# Side-chain edits in a minibinder for an HTH hxlR-type domain-containing protein

The target is an HTH hxlR-type domain-containing protein.

Target sequence: MGDRWKMLIVRDLLERTMRFGELQRSVGHISQKVLTQHLRALEESGLVHREVYAEVPPRVEYSLTELGRTLKPIHDTMAAWGNLYKKEISKA

Starting binder: MSKIAKLLGAKEPQFPRVLEKLAKKYGVSEKDVEELIKEHSDAFREFNRGLEKMIKFSKGNKEAIKLFDLLFEDFFKNVALPVIKEMRKRKQ

The predicted pose of the binder on its target:
Amino acid sequence: MGDRWKMLIVRDLLERTMRFGELQRSVGHISQKVLTQHLRALEESGLVHREVYAEVPPRVEYSLTELGRTLKPIHDTMAAWGNLYKKEISKA
Amino acid sequence: MSKIAKLLGAKEPQFPRVLEKLAKKYGVSEKDVEELIKEHSDAFREFNRGLEKMIKFSKGNKEAIKLFDLLFEDFFKNVALPVIKEMRKRKQ
């Protein structure tokens, strides 16, 4: 089940860079502990980048790495085909 | 080399394996998947090519491949399966 959380996190980060709270709200129904766990795993795997800005208090942002962004063309093709399917069903 | 791999122009076994696994999981025949690919050849060849590029870029990063598998399974369940079922109806 943790792998589904990773999918939802990456899907949301394909749209923009997010702070922890933004990501928690965007994914929805995920605990802080679970989100932390999966962001760490995604960072360790090279898919997500964690940036800490030395402000007071520190600002932490999450984005996709170059590797993580390789999923964008694939996801876009899925979305395009999904739209074609909707048109075909309406003709039936 | 499987018939699915041939239809995709696959140089790597990963995407054919994903399709075969999902066909088994969701109870559709390999023939149903073959017909789906033939009907939507451009899209399926793009999925395969996209995955092959990601594997090469990532040097086989297992988490990236797993994430692709999850994204594609969600798409397969919610889009490809309904299309397969619709294709079956048109044959009747």

All structures and binding outcomes here are computed predictions about the interface, and none has been checked by experiment.

Round 1. Should the binder edit Phe75Met be avoided? Prediction: not necessarily; binding is about the same as for the parent, the best design so far. Phe75, on the binder's fifth helix, rests against target Met78 and Trp81, and methionine reaches both. A flexible hydrophobic chain seems able to stand in for the ring. The starting design remains the parent.

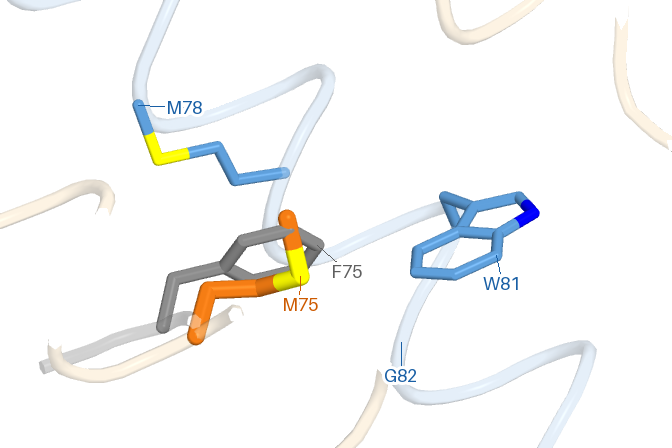
Phe75Met beside target Met78, Trp81 and Gly82, with the old side chain in gray, the new one in orange and target residues in blue. Dashes in these pictures mark polar contacts in a single prediction; only those that persist from model to model count as bonds in the text.

Round 2. Is it true that the Leu67Ile variant is expected to bind more poorly than the parent? Prediction: no, it binds more strongly. The binder's leucine, on helix 5, lies against target Lys6, Met7 and Val10. Isoleucine keeps these contacts and adds target Leu71, while binder Glu63 picks up target Leu47. Branching closer to the backbone may fit this largely hydrophobic patch better. The edit is carried forward.

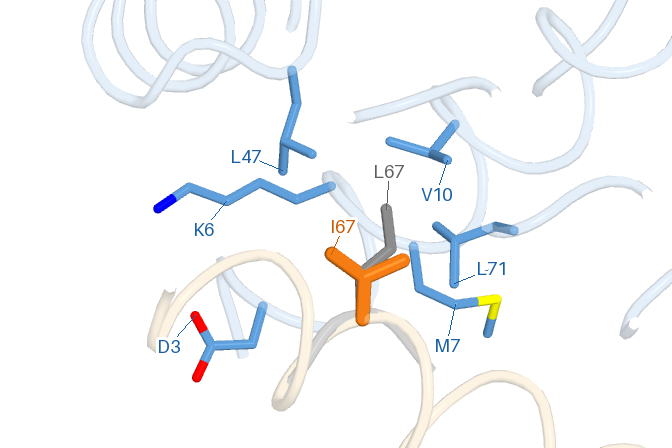
Leu67Ile with target Lys6, Met7, Val10, Leu47 and Leu71.

Round 3. Is the Ser58Gly version a better binder than the parent in the model? Prediction: yes, it is the better binder. Ser58, on binder helix 4, sits against target Leu67, which glycine only grazes. Binder Ala64 now meets that leucine, so removing a small polar side chain may let the neighbouring surfaces settle together. Gly58 joins Ile67 in the parent.

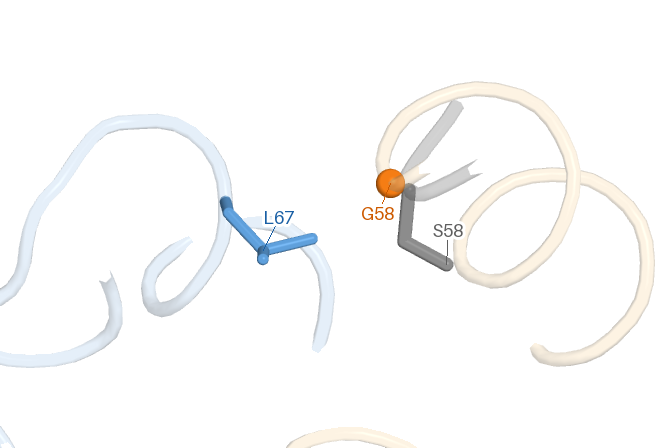
Ser58Gly next to target Leu67.

Round 4. Does Val79Asp reduce the binder's computed affinity? Prediction: no, it leaves it about as it is. On helix 5, valine touches target Gly82 and Tyr85. Aspartate touches target Trp81 and Gly82 and forms a salt bridge with Lys86. Target Tyr85 also loses binder Pro82 and Val83, though it gains His40. The new charge pair may simply offset lost packing. The parent is unchanged.

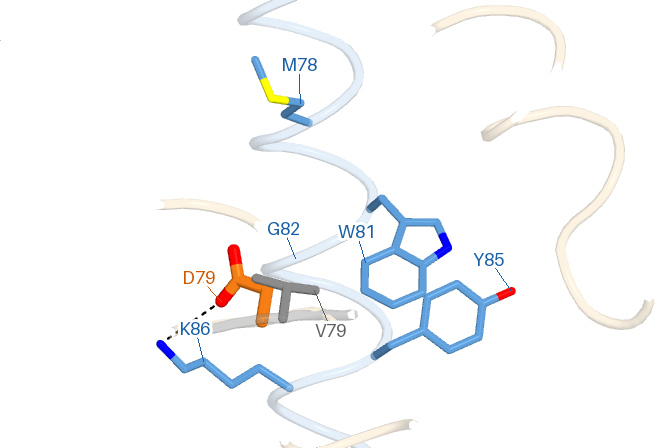
Val79Asp among target Trp81, Gly82, Tyr85 and Lys86.

Round 5. Is Phe75Val an edit to avoid? Prediction: not necessarily; it is neutral. Valine is much smaller than phenylalanine, yet it still contacts target Met78 and Trp81. Among other shifts, binder Phe68 reaches the same methionine and binder Ala43 and Val79 reach the tryptophan, perhaps making up for the missing bulk. The parent keeps Phe75.

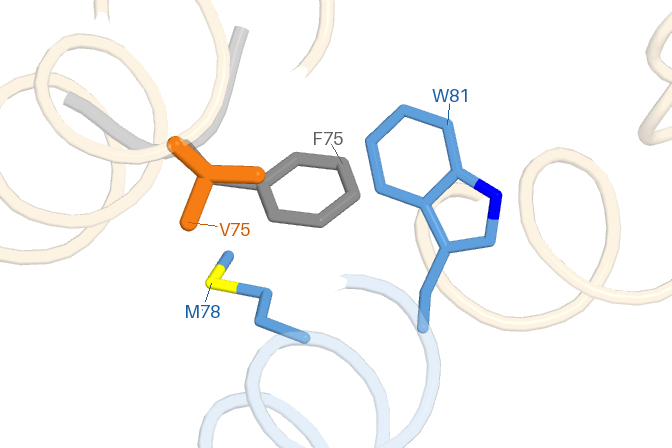
Phe75Val against target Met78 and Trp81.

Round 6. Would the Glu63Gln variant be expected to bind more poorly than the parent? Prediction: no, binding is comparable. Glu63, early in binder helix 5, makes a salt bridge with target Lys6 but also lies near the negative target Asp3. Glutamine hydrogen-bonds to that lysine and stays against target Ser45 and Leu47. Giving up an attraction and a repulsion together plausibly evens out. The edit is not kept.

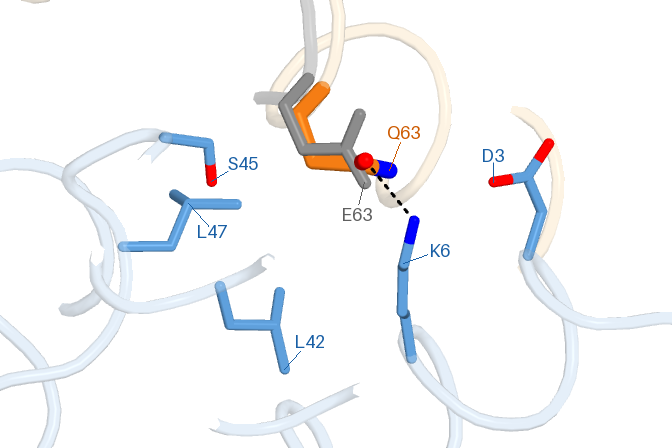
Glu63Gln with target Asp3, Lys6, Ser45 and Leu47.

Round 7. Is the Glu63Lys version modelled as a better binder than the parent? Prediction: no, it is a poorer binder. Lysine retains the contact with target Ser45 but loses Leu47 and the salt bridge to Lys6. Binder Lys66 also lets go of target Asp3. Since glutamine does without the salt bridge, the likelier problem is a positive charge placed near target Lys6. Glu63 stays.

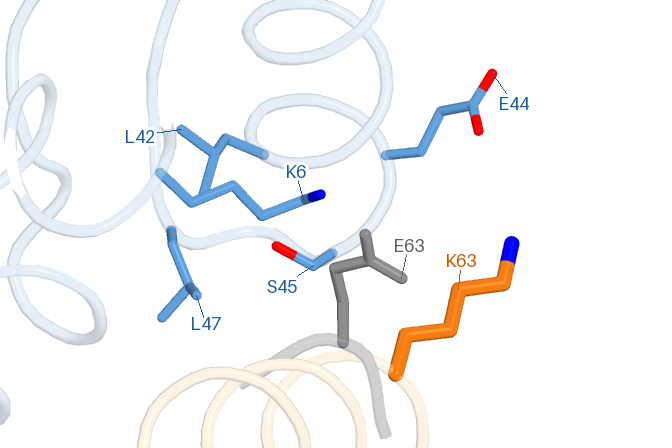
Glu63Lys with target Lys6, Glu44, Ser45 and Leu47.

Round 8. Does Leu19Phe lower the binder's predicted affinity? Prediction: yes, it lowers it. Position 19 is on binder helix 2, and neither residue makes lasting contact with the target. Some packing shifts around target Trp81 and Leu71, but the contacts do not clearly explain the result. The larger ring might disturb the binder's own fold. The parent keeps Leu19.

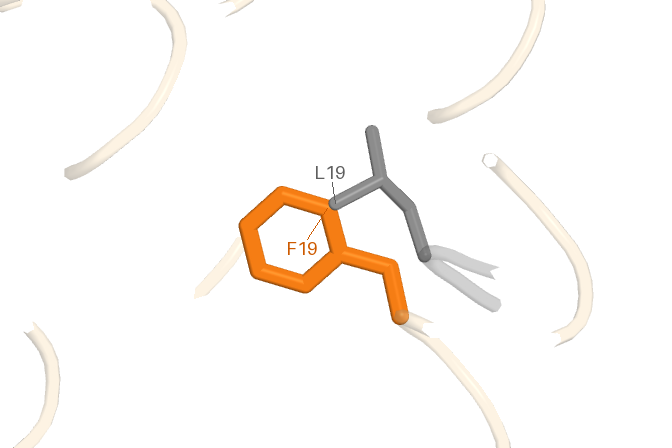
Leu19Phe, with no target residue near enough to be drawn.

Round 9. Should Lys66Asp be avoided? Prediction: not necessarily; binding is much the same. Lys66, on binder helix 5, leans on target Asp3 and forms a salt bridge with it. Aspartate replaces that pairing with two negative charges close together. This looks unfavorable, and the contacts do not explain why it is tolerated, though water may screen the charges. The parent stays as it is.

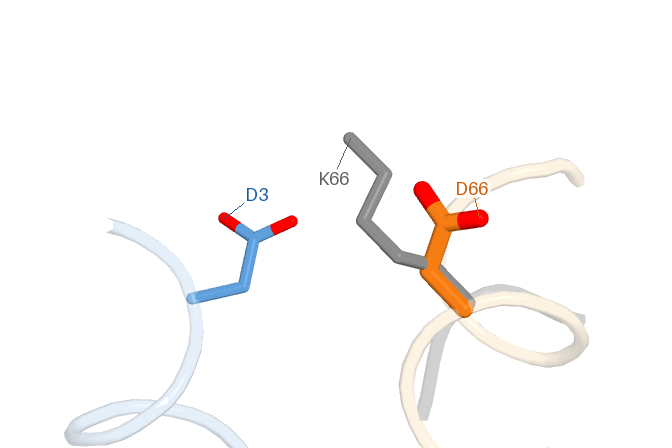
Lys66Asp near target Asp3.

Round 10. Is it true that the Phe47Ile variant binds more poorly than the parent in the model? Prediction: no, it binds more strongly. From binder helix 4, phenylalanine contacts target Thr77, Met78 and Trp81. Isoleucine keeps the threonine and methionine but gives up the tryptophan. No new contact accounts for the gain; a compact, branched side chain may just sit more comfortably against this target helix. Ile47 is carried forward with Gly58 and Ile67.

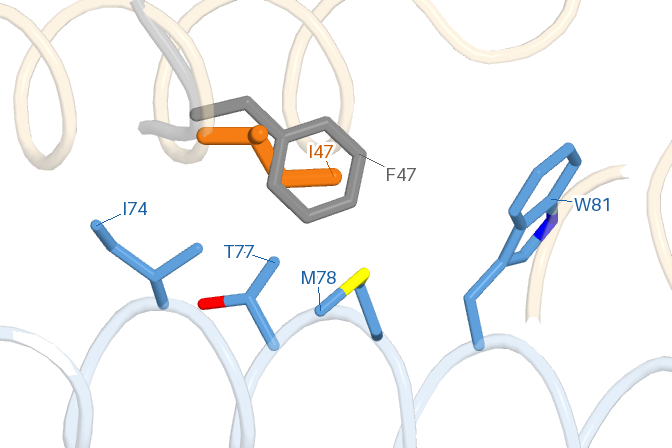
Phe47Ile with target Ile74, Thr77, Met78 and Trp81.

Round 11. Is the Phe75Tyr version expected to outperform the parent? Prediction: no, they are on par. Tyrosine adds a hydroxyl to the ring, holds on to target Met78 and loses Trp81, with no new hydrogen bond to the target. Every residue tried here reaches that methionine, which may matter more than the exact shape of the side chain. Phe75 is retained.

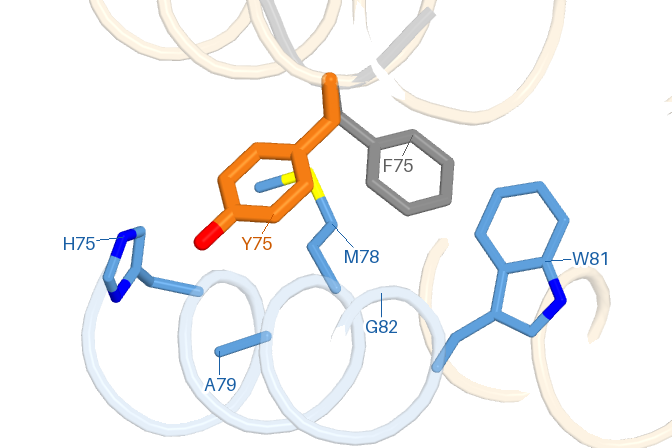
Phe75Tyr with target His75, Met78, Ala79 and Trp81.

Round 12. Does Val83Ile reduce the binder's modelled affinity? Prediction: no, it stays about level. Val83, late in binder helix 5, touches target Tyr85. Isoleucine is larger by one carbon and reaches target Trp81 as well. There appears to be room for it, but an added contact does not guarantee a better design. The parent keeps valine.

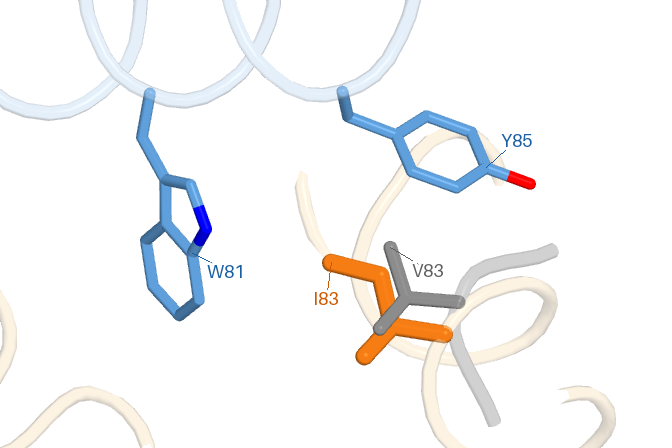
Val83Ile beside target Trp81 and Tyr85.

Round 13. Should a designer steer clear of Ala43Ser? Prediction: not necessarily; the edit is neutral. Ala43, on binder helix 4, only brushes target Thr77, whereas serine rests against target Trp81. Its hydroxyl finds no hydrogen-bond partner on the target, which may be why so little changes. The edit is set aside.

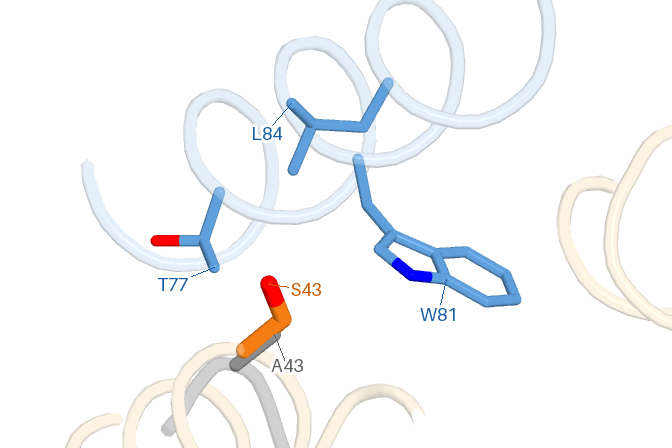
Ala43Ser with target Thr77, Trp81 and Leu84.

Round 14. Is the Lys66Tyr variant computed to bind more weakly than the parent? Prediction: no, binding is comparable. Lysine's salt bridge to target Asp3 gives way to a tyrosine that lies against the aspartate and hydrogen-bonds to it, while binder Ile67 loses target Met7. With positive, negative and aromatic residues faring alike, position 66 probably contributes little. Lys66 remains.

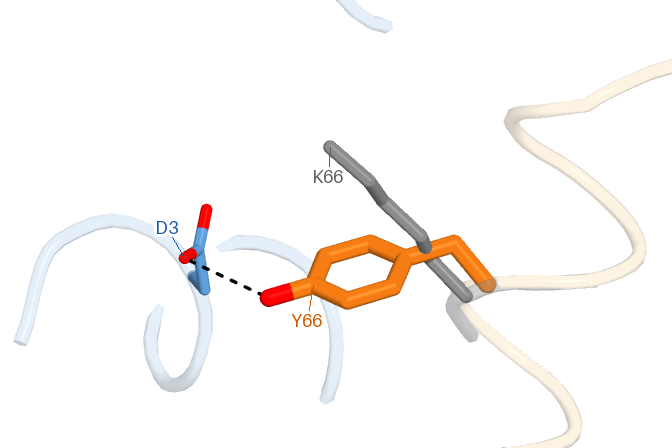
Lys66Tyr next to target Asp3.

Round 15. Is the Phe57Ala version predicted to be a better binder than the parent? Prediction: no, the two are on par. The ring, on binder helix 4, covers target Glu66 and Leu67. Alanine merely skims target Leu67 and Thr70, and binder Ala64 loses its contact with that leucine. That so much bulk can go suggests the ring is not an anchor. The parent is unchanged.

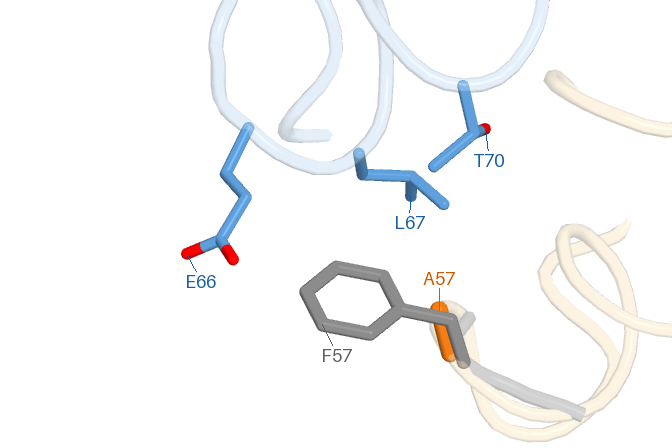
Phe57Ala with target Glu66, Leu67 and Thr70.

Round 16. Does His40Leu weaken the binder's expected affinity? Prediction: no, it leaves it much as it is. His40, in a binder loop, both touches target Trp81 and hydrogen-bonds to it. Leucine preserves only the packing, and binder Leu36 loses touch with the tryptophan. Either the hydrogen bond is worth little or the greasier side chain compensates. His40 stays.

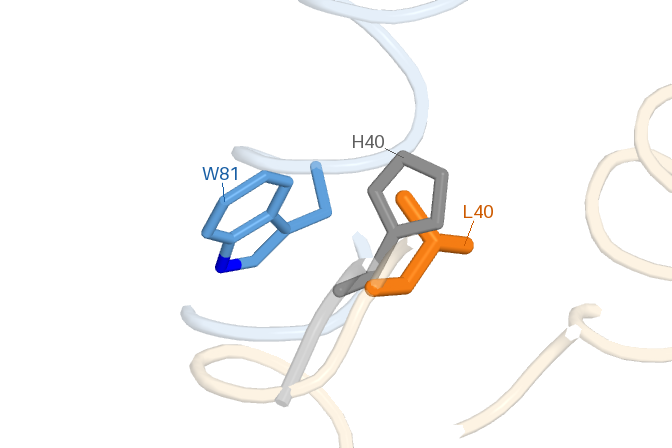
His40Leu against target Trp81.

Round 17. Should Val83Trp be avoided? Prediction: not necessarily; it makes little difference. Despite its size, tryptophan contacts only target Tyr85, just as valine does. Taken with the isoleucine result, this suggests a roomy position that accepts extra hydrophobic bulk without rewarding it. The edit is not carried forward.

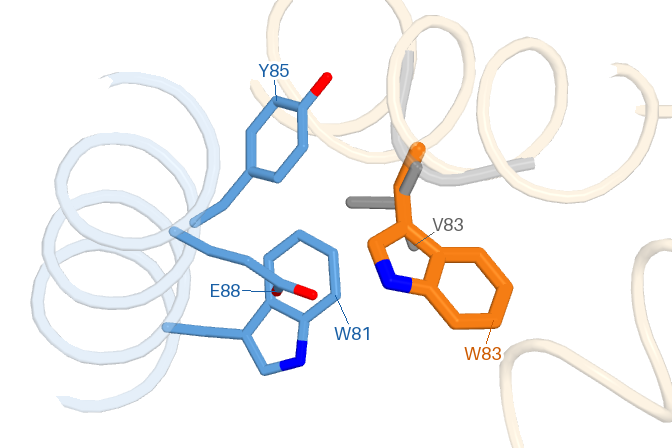
Val83Trp with target Trp81, Tyr85 and Glu88.

The best design in the series is Phe47Ile+Ser58Gly+Leu67Ile. It is predicted to bind far better than the starting design, and its interface is modelled with confidence.

Final binder: MSKIAKLLGAKEPQFPRVLEKLAKKYGVSEKDVEELIKEHSDAFREINRGLEKMIKFGKGNKEAIKIFDLLFEDFFKNVALPVIKEMRKRKQ

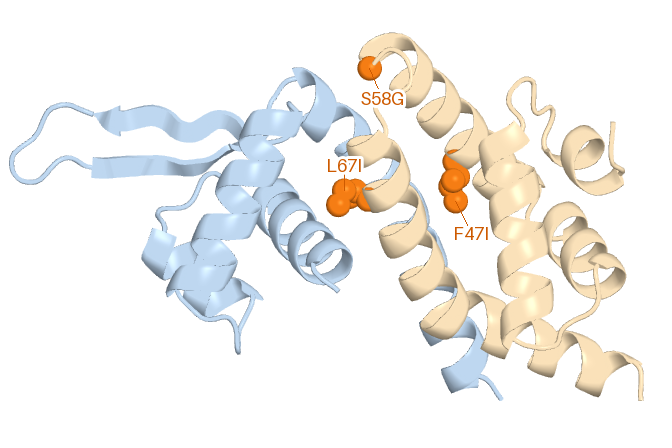
The whole final complex, with the target in pale blue, the binder in pale orange and the side chains that differ from the start as orange spheres.

What does this target want from a binder? The predictions favor well-fitted hydrophobic side chains on binder helices 4 and 5. They prefer isoleucine to phenylalanine at 47, against target Thr77 and Met78, and isoleucine to leucine at 67, against target Lys6, Met7, Val10 and Leu71. At binder position 58, beside target Leu67, they prefer glycine to serine.

The modelled interface also rests on binder Leu36 and Phe44 at target Trp81, binder Met54 at target Thr70 and Leu71, binder Phe68 and Phe72 at target Ile74 and Met78, and binder Leu70 and Leu71 at target Met7. Binder Glu46, Asn61 and Asp74 add polar links to target Thr77, the Ser45 backbone and Arg4, respectively. None of these positions is varied here, so their preferences are untested.

Elsewhere on the binder the predictions are permissive. Position 75 accepts aromatic or aliphatic residues that reach target Met78, position 63 takes glutamate or glutamine, and the edits tried at 40, 43, 57, 66, 79 and 83 change little, even when they add bulk or a salt bridge. The predictions argue against lysine at binder position 63, near target Lys6, and against phenylalanine at binder position 19, away from the interface.